Side chains at the interface of a minibinder and a BART domain-containing protein

The target was a BART domain-containing protein from an unclassified Amoebophrya, or possibly one domain of it: MSAVEAPAGEEKAKPKIKTMGPLETDRFLPMVNTYLENDFADALANFAEQYCREFRKLTNEQIATMNFETHKHRYHDLWHVYVRSIEKSLADFCHSRRIKEEELEMTIKQYEDLESDGEEAENGGKGAIDRECKRLLRGFIATTEYQSFMEFMVSYVGEIDESDGSGNEEEVC

The starting design was a minibinder of 64 residues: MRRFNLSPKQEKVIERNVDKIKEIIEEFEEEIESNEGMSEEEIERLREILYFRIWFILVVIVRR

A model of the two together, with the target as the first chain:
């Protein structure tokens, strides 16, 4: 009967390597709001300034039905560049804030795994904050979808055309 | 009146886009009304999309 687990000796412990965990909610929420309003907005604006004019002839119906065969491969290529630009802006933001990509990935997974039904833990509004974080993440991910990308480009070029409307002088016959 | 005032250019952009913002909100309201069987999850998905369409105008287009 050996009920005693004798340690192999006192180990001079290296510090235990902590398993990576998700970001705390109270750190994550202000961080994501800052990113969206600054780095993300700049990434979108920079991309749209460079490429939105290629989308000038699309209508909302063509976007909703994905009916634009003539330029389909080009738009899809540009969409990949858009997504890569967003990924780079997020990686740069995380680096500047000393957030490891693994921490962010675990945080995203935590909110994806959150139960969507409304039974909140009664713990001072933490459930409401967690739901807000989940909503922001779902919305952010939705901005990377192909249809959202197309809508953003068409909206941006529409504003360029409205701003340049002063050059749309009437034709004098 | 001072801090947080929009620039004259930003105010002009917002004025041009007010009708677009109204249309976005009306489309959302009409879609919910015309689809009485829409689940709360579907409505929340539409609300998230609505938020980012308006956000894009106010944060991205206005700052242009």
């Amino acid at each position: 009967m050996s009920a005693v687990e004798a340690p192999a000796g006192e180990e001079k412990a290296k510090p235990k390597i902590k398993t990576m965990g998700p970001l705390e909610t109270d750190r994550f929420l202000p961080m994501v709001n800052t990113y969206l309003e600054n780095d993300f907005a700049d990434a979108l604006a920079n991309f749209a300034e460079q490429y939105c004019r290629e989308f000038r002839k699309l209508t909302n119906e063509q976007i909703a039905t994905m009916n634009f065969e003539t330029h389909k491969h080009r738009y899809h290529d540009l969409w990949h560049v858009y997504v890569r630009s967003i990924e780079k802006s997020l990686a740069d933001f995380c680096h500047s804030r000393r957030i490891k990509e693994e921490e962010l990935e675990m945080t995203i997974k935590q909110y994806e795994d959150l139960e969507s039904d409304g039974e909140e833990a009664e713990n001072g509004g933490k459930g409401a904050i967690d739901r807000e974080c989940k909503r922001l993440l779902r919305g952010f991910i939705a901005t990377t979808e192909y249809q959202s990308f197309m809508e953003f480009m068409v909206s941006y070029v529409g504003e360029i055309d409205e701003s340049d409307g002063s050059g749309n002088e009437e034709e004098v016959c | 009146m001072r801090r947080f005032n929009l620039s004259p250019k930003q105010e002009k952009v917002i004025e041009r886009n007010v009708d677009k913002i109204k249309e976005i909100i009306e489309e959302f309201e009409e879609e919910i009304e015309s689809n009485e069987g829409m689940s709360e999850e579907e409505i929340e998905r539409l609300r998230e999309i609505l938020y980012f369409r308006i956000w894009f105008i106010l944060v991205v287009i206005v700052r242009r």

The site lay across target helices, with a nonpolar middle, including L36, F40, L44, F140 and F152, and a largely acidic rim. The binder's second helix laid F52, W55, F56, V60 and I61 along this surface, while its R63 and R64 paired with target D42 and E49. From its first helix, R16 and N17 reached target E159. All structures and effects on binding here came from computation, so take them as informed guesses rather than measurements.

We began with R53->K, in the binder's second helix, where the arginine only grazed target E151. With this swap, the predicted interaction was reinforced. The lysine formed a salt bridge with E151, perhaps because its shorter side chain placed the positive charge better. K53 was carried forward.

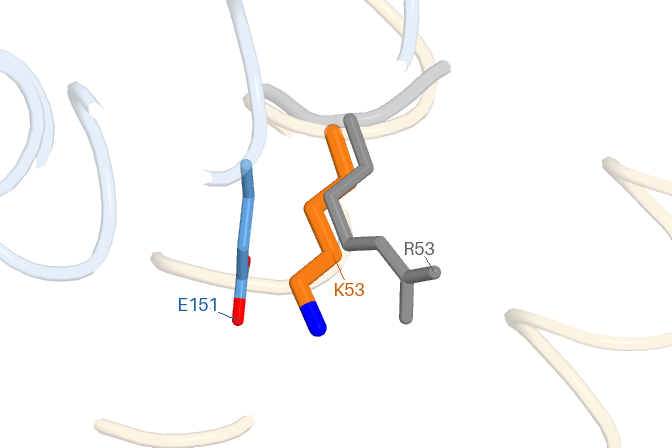
Binder swap R53->K beside target E151, with the old side chain in gray, the new one in orange and the target in blue. Dashes in these pictures mark polar contacts in a single prediction; the description keeps to bonds found in a majority of the models.

The next step combined W55->Y, F56->I and R63->K in the same helix. The tryptophan had rested against target L36, F40, A41 and L44, the phenylalanine had met target L44, F152 and Y156, and the arginine had hydrogen-bonded to the backbone of target E37. The modeled complex suggested that these swaps tightened binding relative to the best design so far.

The binder shifted on the target. Its Y55 lay against and hydrogen-bonded to target E37, I56 met target F40, and K63 kept the backbone bond while pairing with target D42. Elsewhere, binder F52 gained target L136, and binder R45 left target E145 for the like-charged R138. Smaller side chains may have let the helix settle better, but no swap could be credited alone. All three were kept.

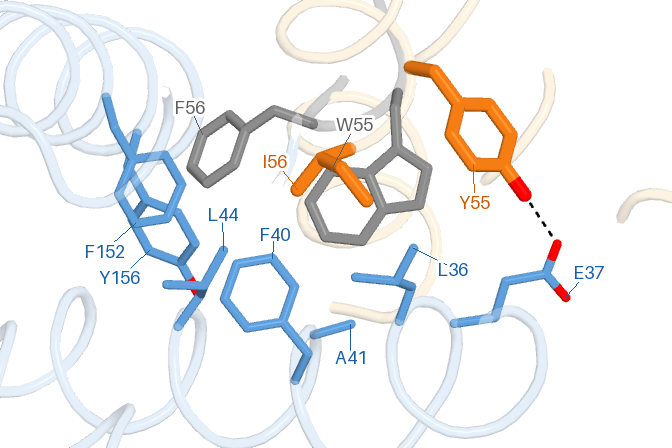
Binder swaps W55->Y and F56->I among target L36, E37, F40, A41, L44, F152 and Y156.

Then came V59->N, K63->N and R64->Y, near the binder's C terminus. The valine had brushed target E37 and A41, and the lysine had held target E37 and D42. The arginine had formed salt bridges with target E49 and D164, touched Y156 and I160, and hydrogen-bonded to S163. The predicted interaction with this variant suffered greatly. The binder sat differently, with N59 against target C94 and L104, and neither N63 nor Y64 had a lasting partner. Losing positive charges opposite the acidic rim was a plausible cause, though the swaps were not separated. All were dropped.

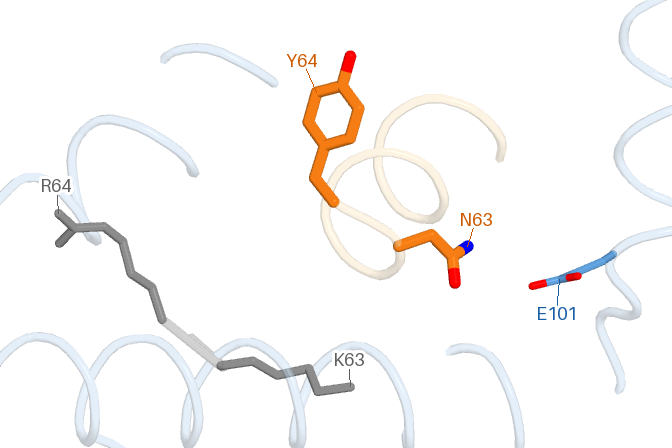
Binder swaps K63->N and R64->Y with target E101, the old binder superimposed on the new pose.

In the first helix, R16->F replaced an arginine that paired with target E159 and leaned on E162 and S163. This swap severely undermined the modeled interaction and was discarded. The binder could no longer be placed reliably, so there were no new contacts to read. Presumably an uncharged ring was a poor partner for this acidic patch.

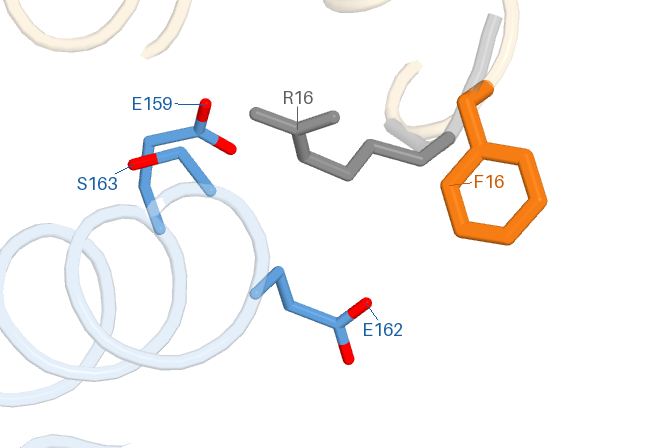
Binder swap R16->F, overlaid on the earlier design's pose, with target E159, E162 and S163.

Back in the second helix, V60->A changed a valine nestled among target A41, L44, A45, F152 and Y156. The model suggested much looser binding than for the best design so far, and gave no trustworthy arrangement of the pair. Alanine probably left this nonpolar hollow underfilled. The valine stayed.

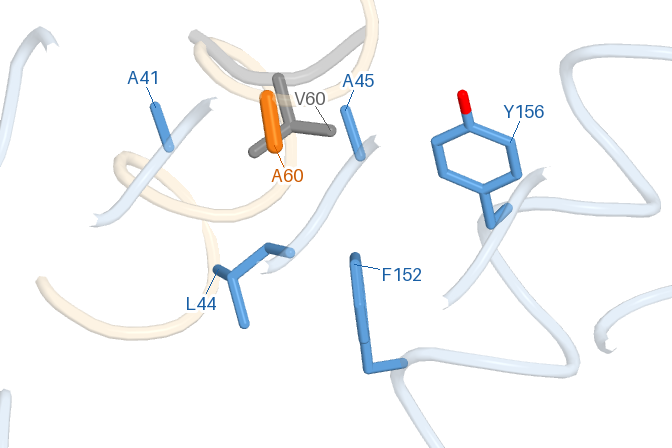
Binder swap V60->A among target A41, L44, A45, F152 and Y156.

Next door, I61->V altered an isoleucine that lay against target E159. The computed interaction suffered badly, and the binder's position became uncertain. Isoleucine's extra carbon may have been needed to reach the target, although that modest contact hardly explained so large an effect. I61 was retained.

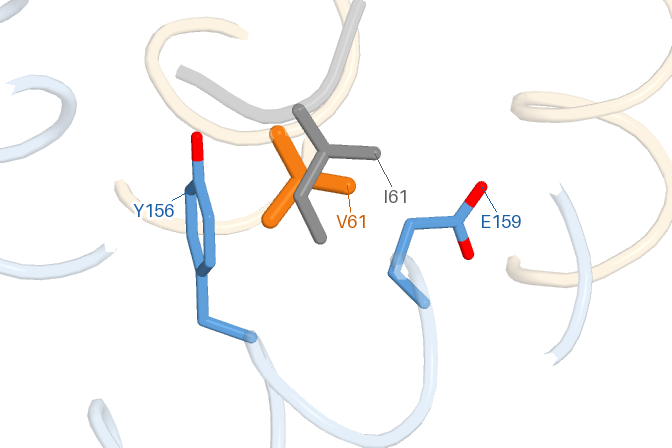
Binder swap I61->V near target Y156 and E159.

The following step joined L6->F in a loop, E27->R in the first helix and E41->K in the second. None of the old residues had a persistent target contact. These swaps left the predicted interaction essentially undisturbed. Binder F6 and R27 found no regular partner, while K41 made a salt bridge with target E120. An exposed ion pair may barely repay the cost of shedding water, so a new contact need not mean a gain. The swaps were not kept.

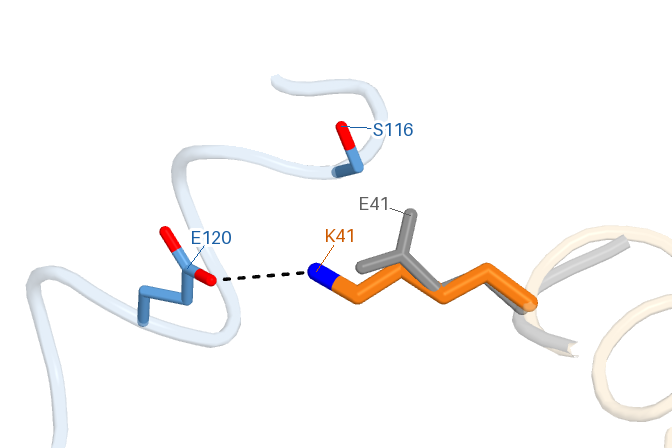
Binder swap E41->K near target S116 and E120.

With K63->E we returned to the lysine that bonded to the backbone of target E37 and paired with D42. The modeled complex pointed to far looser binding, with no dependable placement. Glutamate could not donate that hydrogen bond and would likely repel D42, whereas both arginine and lysine had offered a donor and a positive charge. The lysine remained.

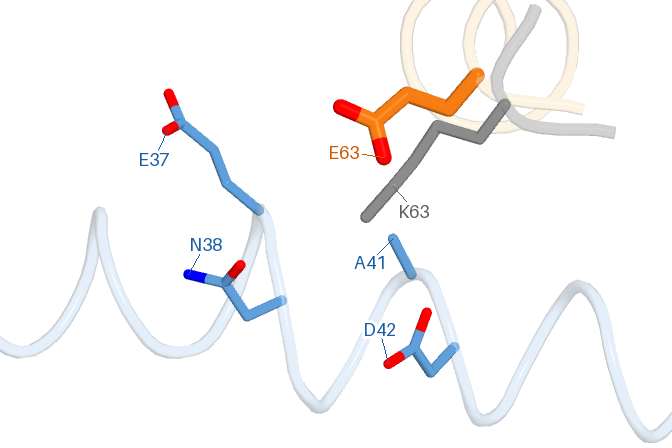
Binder swap K63->E with target E37, N38, A41 and D42.

Y55->L exchanged the tyrosine that rested on target E37 and hydrogen-bonded to it. The predicted interaction with the leucine variant suffered heavily, and its geometry was unresolved. Leucine lacked the hydroxyl, but also the broad aromatic face shared by tyrosine and the original tryptophan, and either loss might have mattered. Y55 stayed.

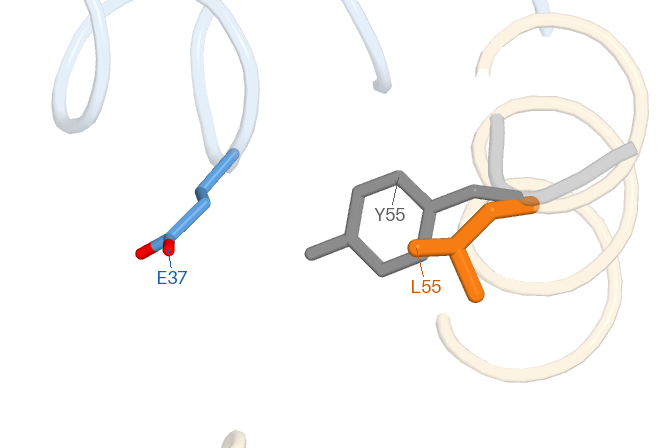
Binder swap Y55->L beside target E37.

F52->H came next, at a second-helix ring that lay against target L36, L136, G139, F140 and T143. Owing to this swap, the computed interaction was sharply undermined, and no convincing complex emerged. The smaller, more polar histidine probably suited this mostly nonpolar patch poorly, and it was set aside.

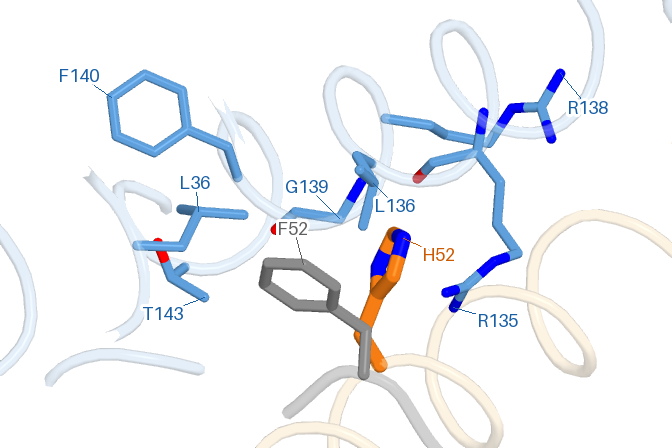
Binder swap F52->H, overlaid on the earlier design's pose, with target L36, R135, L136, R138, G139, F140 and T143.

F52->K replaced the same ring, on the same patch around target G139 and F140. The model suggested that lysine greatly loosened binding compared with the best design so far. Where the binder would sit was again unclear. The old placement would likely have buried a positive charge near target R135 and R138. Phenylalanine was retained.

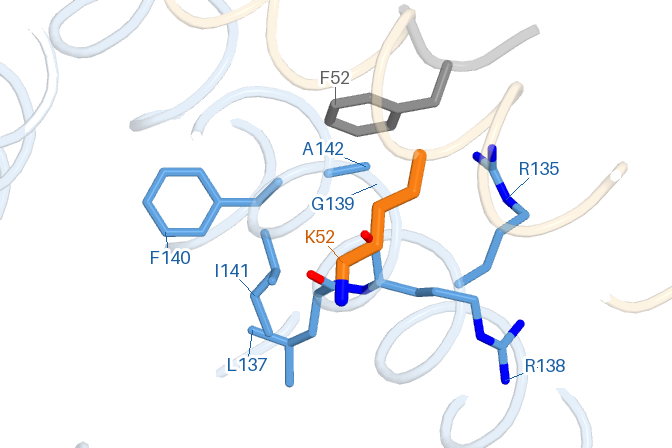
Binder swap F52->K, overlaid on the earlier design's pose, with target R135 and L137 through A142.

One helical turn along, I56->M changed the isoleucine touching target F40. The predicted interaction suffered severely, leaving no reliable pose. Both residues were nonpolar, so shape was the likelier issue: flexible methionine may have supported the interface less well than the stiffer isoleucine or the earlier phenylalanine. I56 stayed.

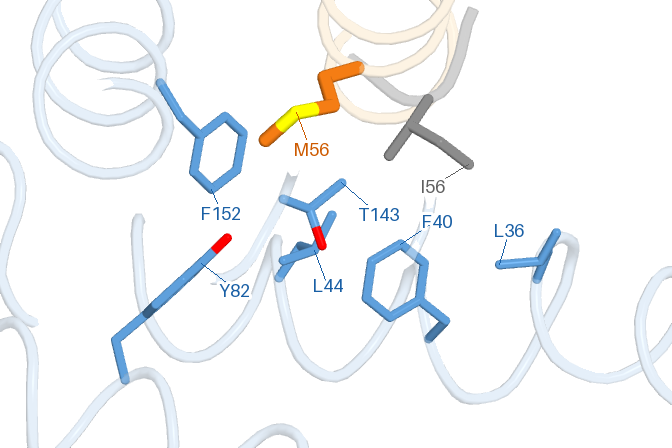
Binder swap I56->M among target L36, F40, L44, Y82, T143 and F152.

I49->Y concerned a second-helix isoleucine that only skimmed target R138 and A142. With tyrosine there, the modeled interaction was strongly undermined, and the binder had no well-defined seat. Light contact need not mean spare room, and the larger ring may have crowded the target helix. The swap was dropped.

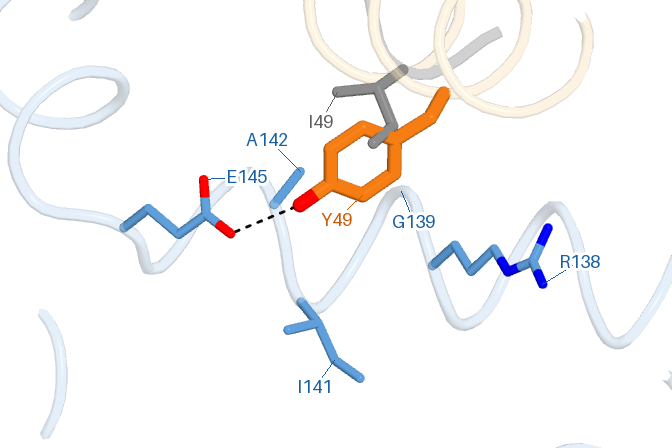
Binder swap I49->Y near target R138, G139, I141, A142 and E145.

I57->F changed another second-helix isoleucine, this one against target F152 and S155. The modeled complex suggested tighter binding than for the best design so far. The phenylalanine touched the same residues, while binder R64 lost its contact with target Y156. The partners alone did not explain the gain, though a broader ring may have fitted more fully against target F152. F57 was carried forward.

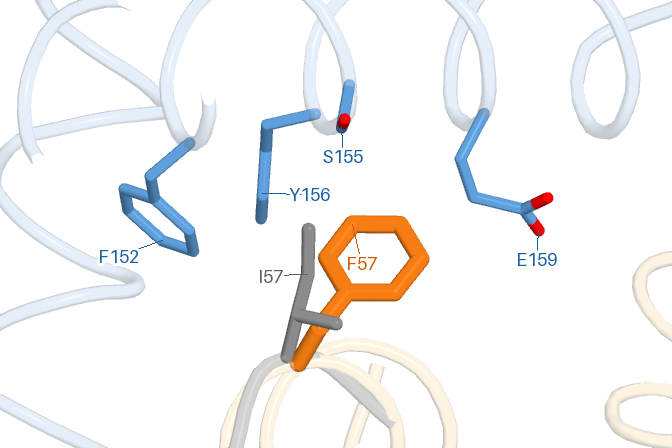
Binder swap I57->F with target F152, S155, Y156 and E159.

On that design, F52->L replaced the ring that still met target L36, L136, G139, F140 and T143. The predicted interaction suffered. Of those partners, leucine kept only L136 and G139. Binder I56 picked up target L36, and binder K20 lost a salt bridge with target E162. The setback was milder than with histidine or lysine, albeit from a different parent design, which suggested that the patch preferred a side chain both nonpolar and large. F52 remained.

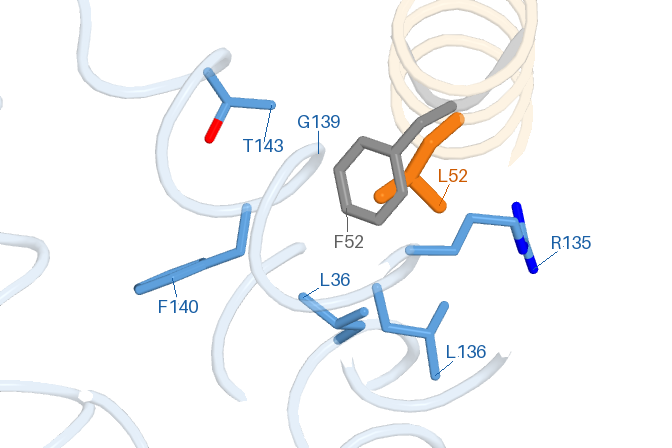
Binder swap F52->L among target L36, R135, L136, G139, F140 and T143.

E27->R was then made alone, at the first-helix glutamate that had no regular partner on the target. The computed interaction was practically undisturbed. The arginine found no lasting contact either, probably because the position lay outside the interface, and the swap was not adopted.

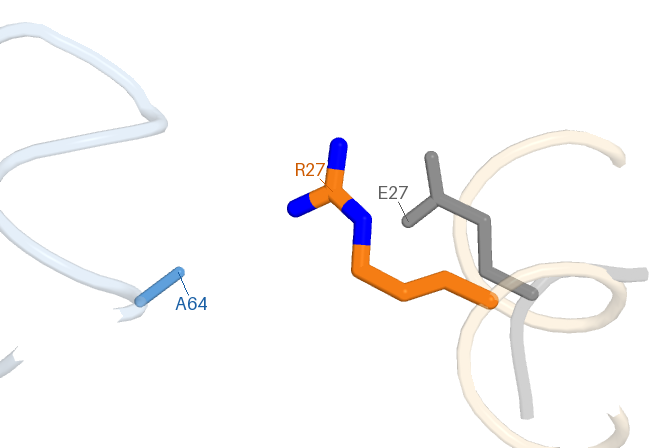
Binder swap E27->R with target A64.

The best design overall thus carried R53->K, W55->Y, F56->I, I57->F and R63->K. It had a confidently modeled interface and was predicted to bind far better than the starting design.

Its sequence was: MRRFNLSPKQEKVIERNVDKIKEIIEEFEEEIESNEGMSEEEIERLREILYFKIYIFLVVIVKR

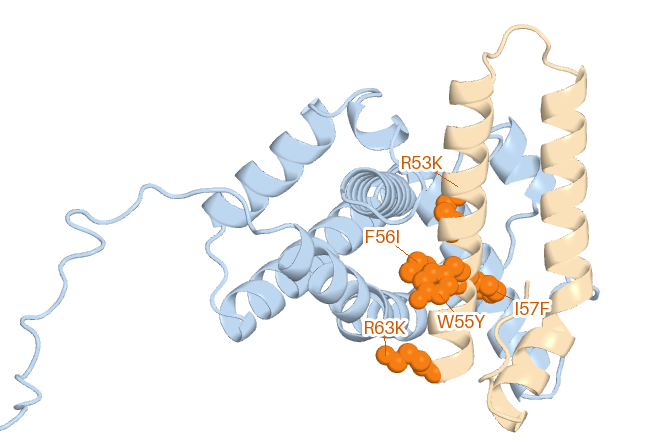
The whole final complex, with the target in pale blue, the binder in pale orange and the side chains that differ from the start as orange spheres.

So what did this target want from a binder? The predictions favored a helix with a closely fitted nonpolar face: F52 over target G139 and F140, I56 on target F40, F57 against target F152, V60 in the hollow by target L44, and I61 beside target E159. Around that face they favored polar partners for the acidic rim, with binder Y55 at target E37, and positive charges from binder R16, K53, K63 and probably R64 facing target E159, E151, D42 and E49, respectively.

On the binder, the predictions argued against trimming positions 60 and 61, putting smaller or polar residues at 52, and using leucine at 55, methionine at 56 or tyrosine at 49. They were indifferent to the swaps tried at 6, 27 and 41, and they strongly disfavored removing the positive charge at 16 or reversing it at 63.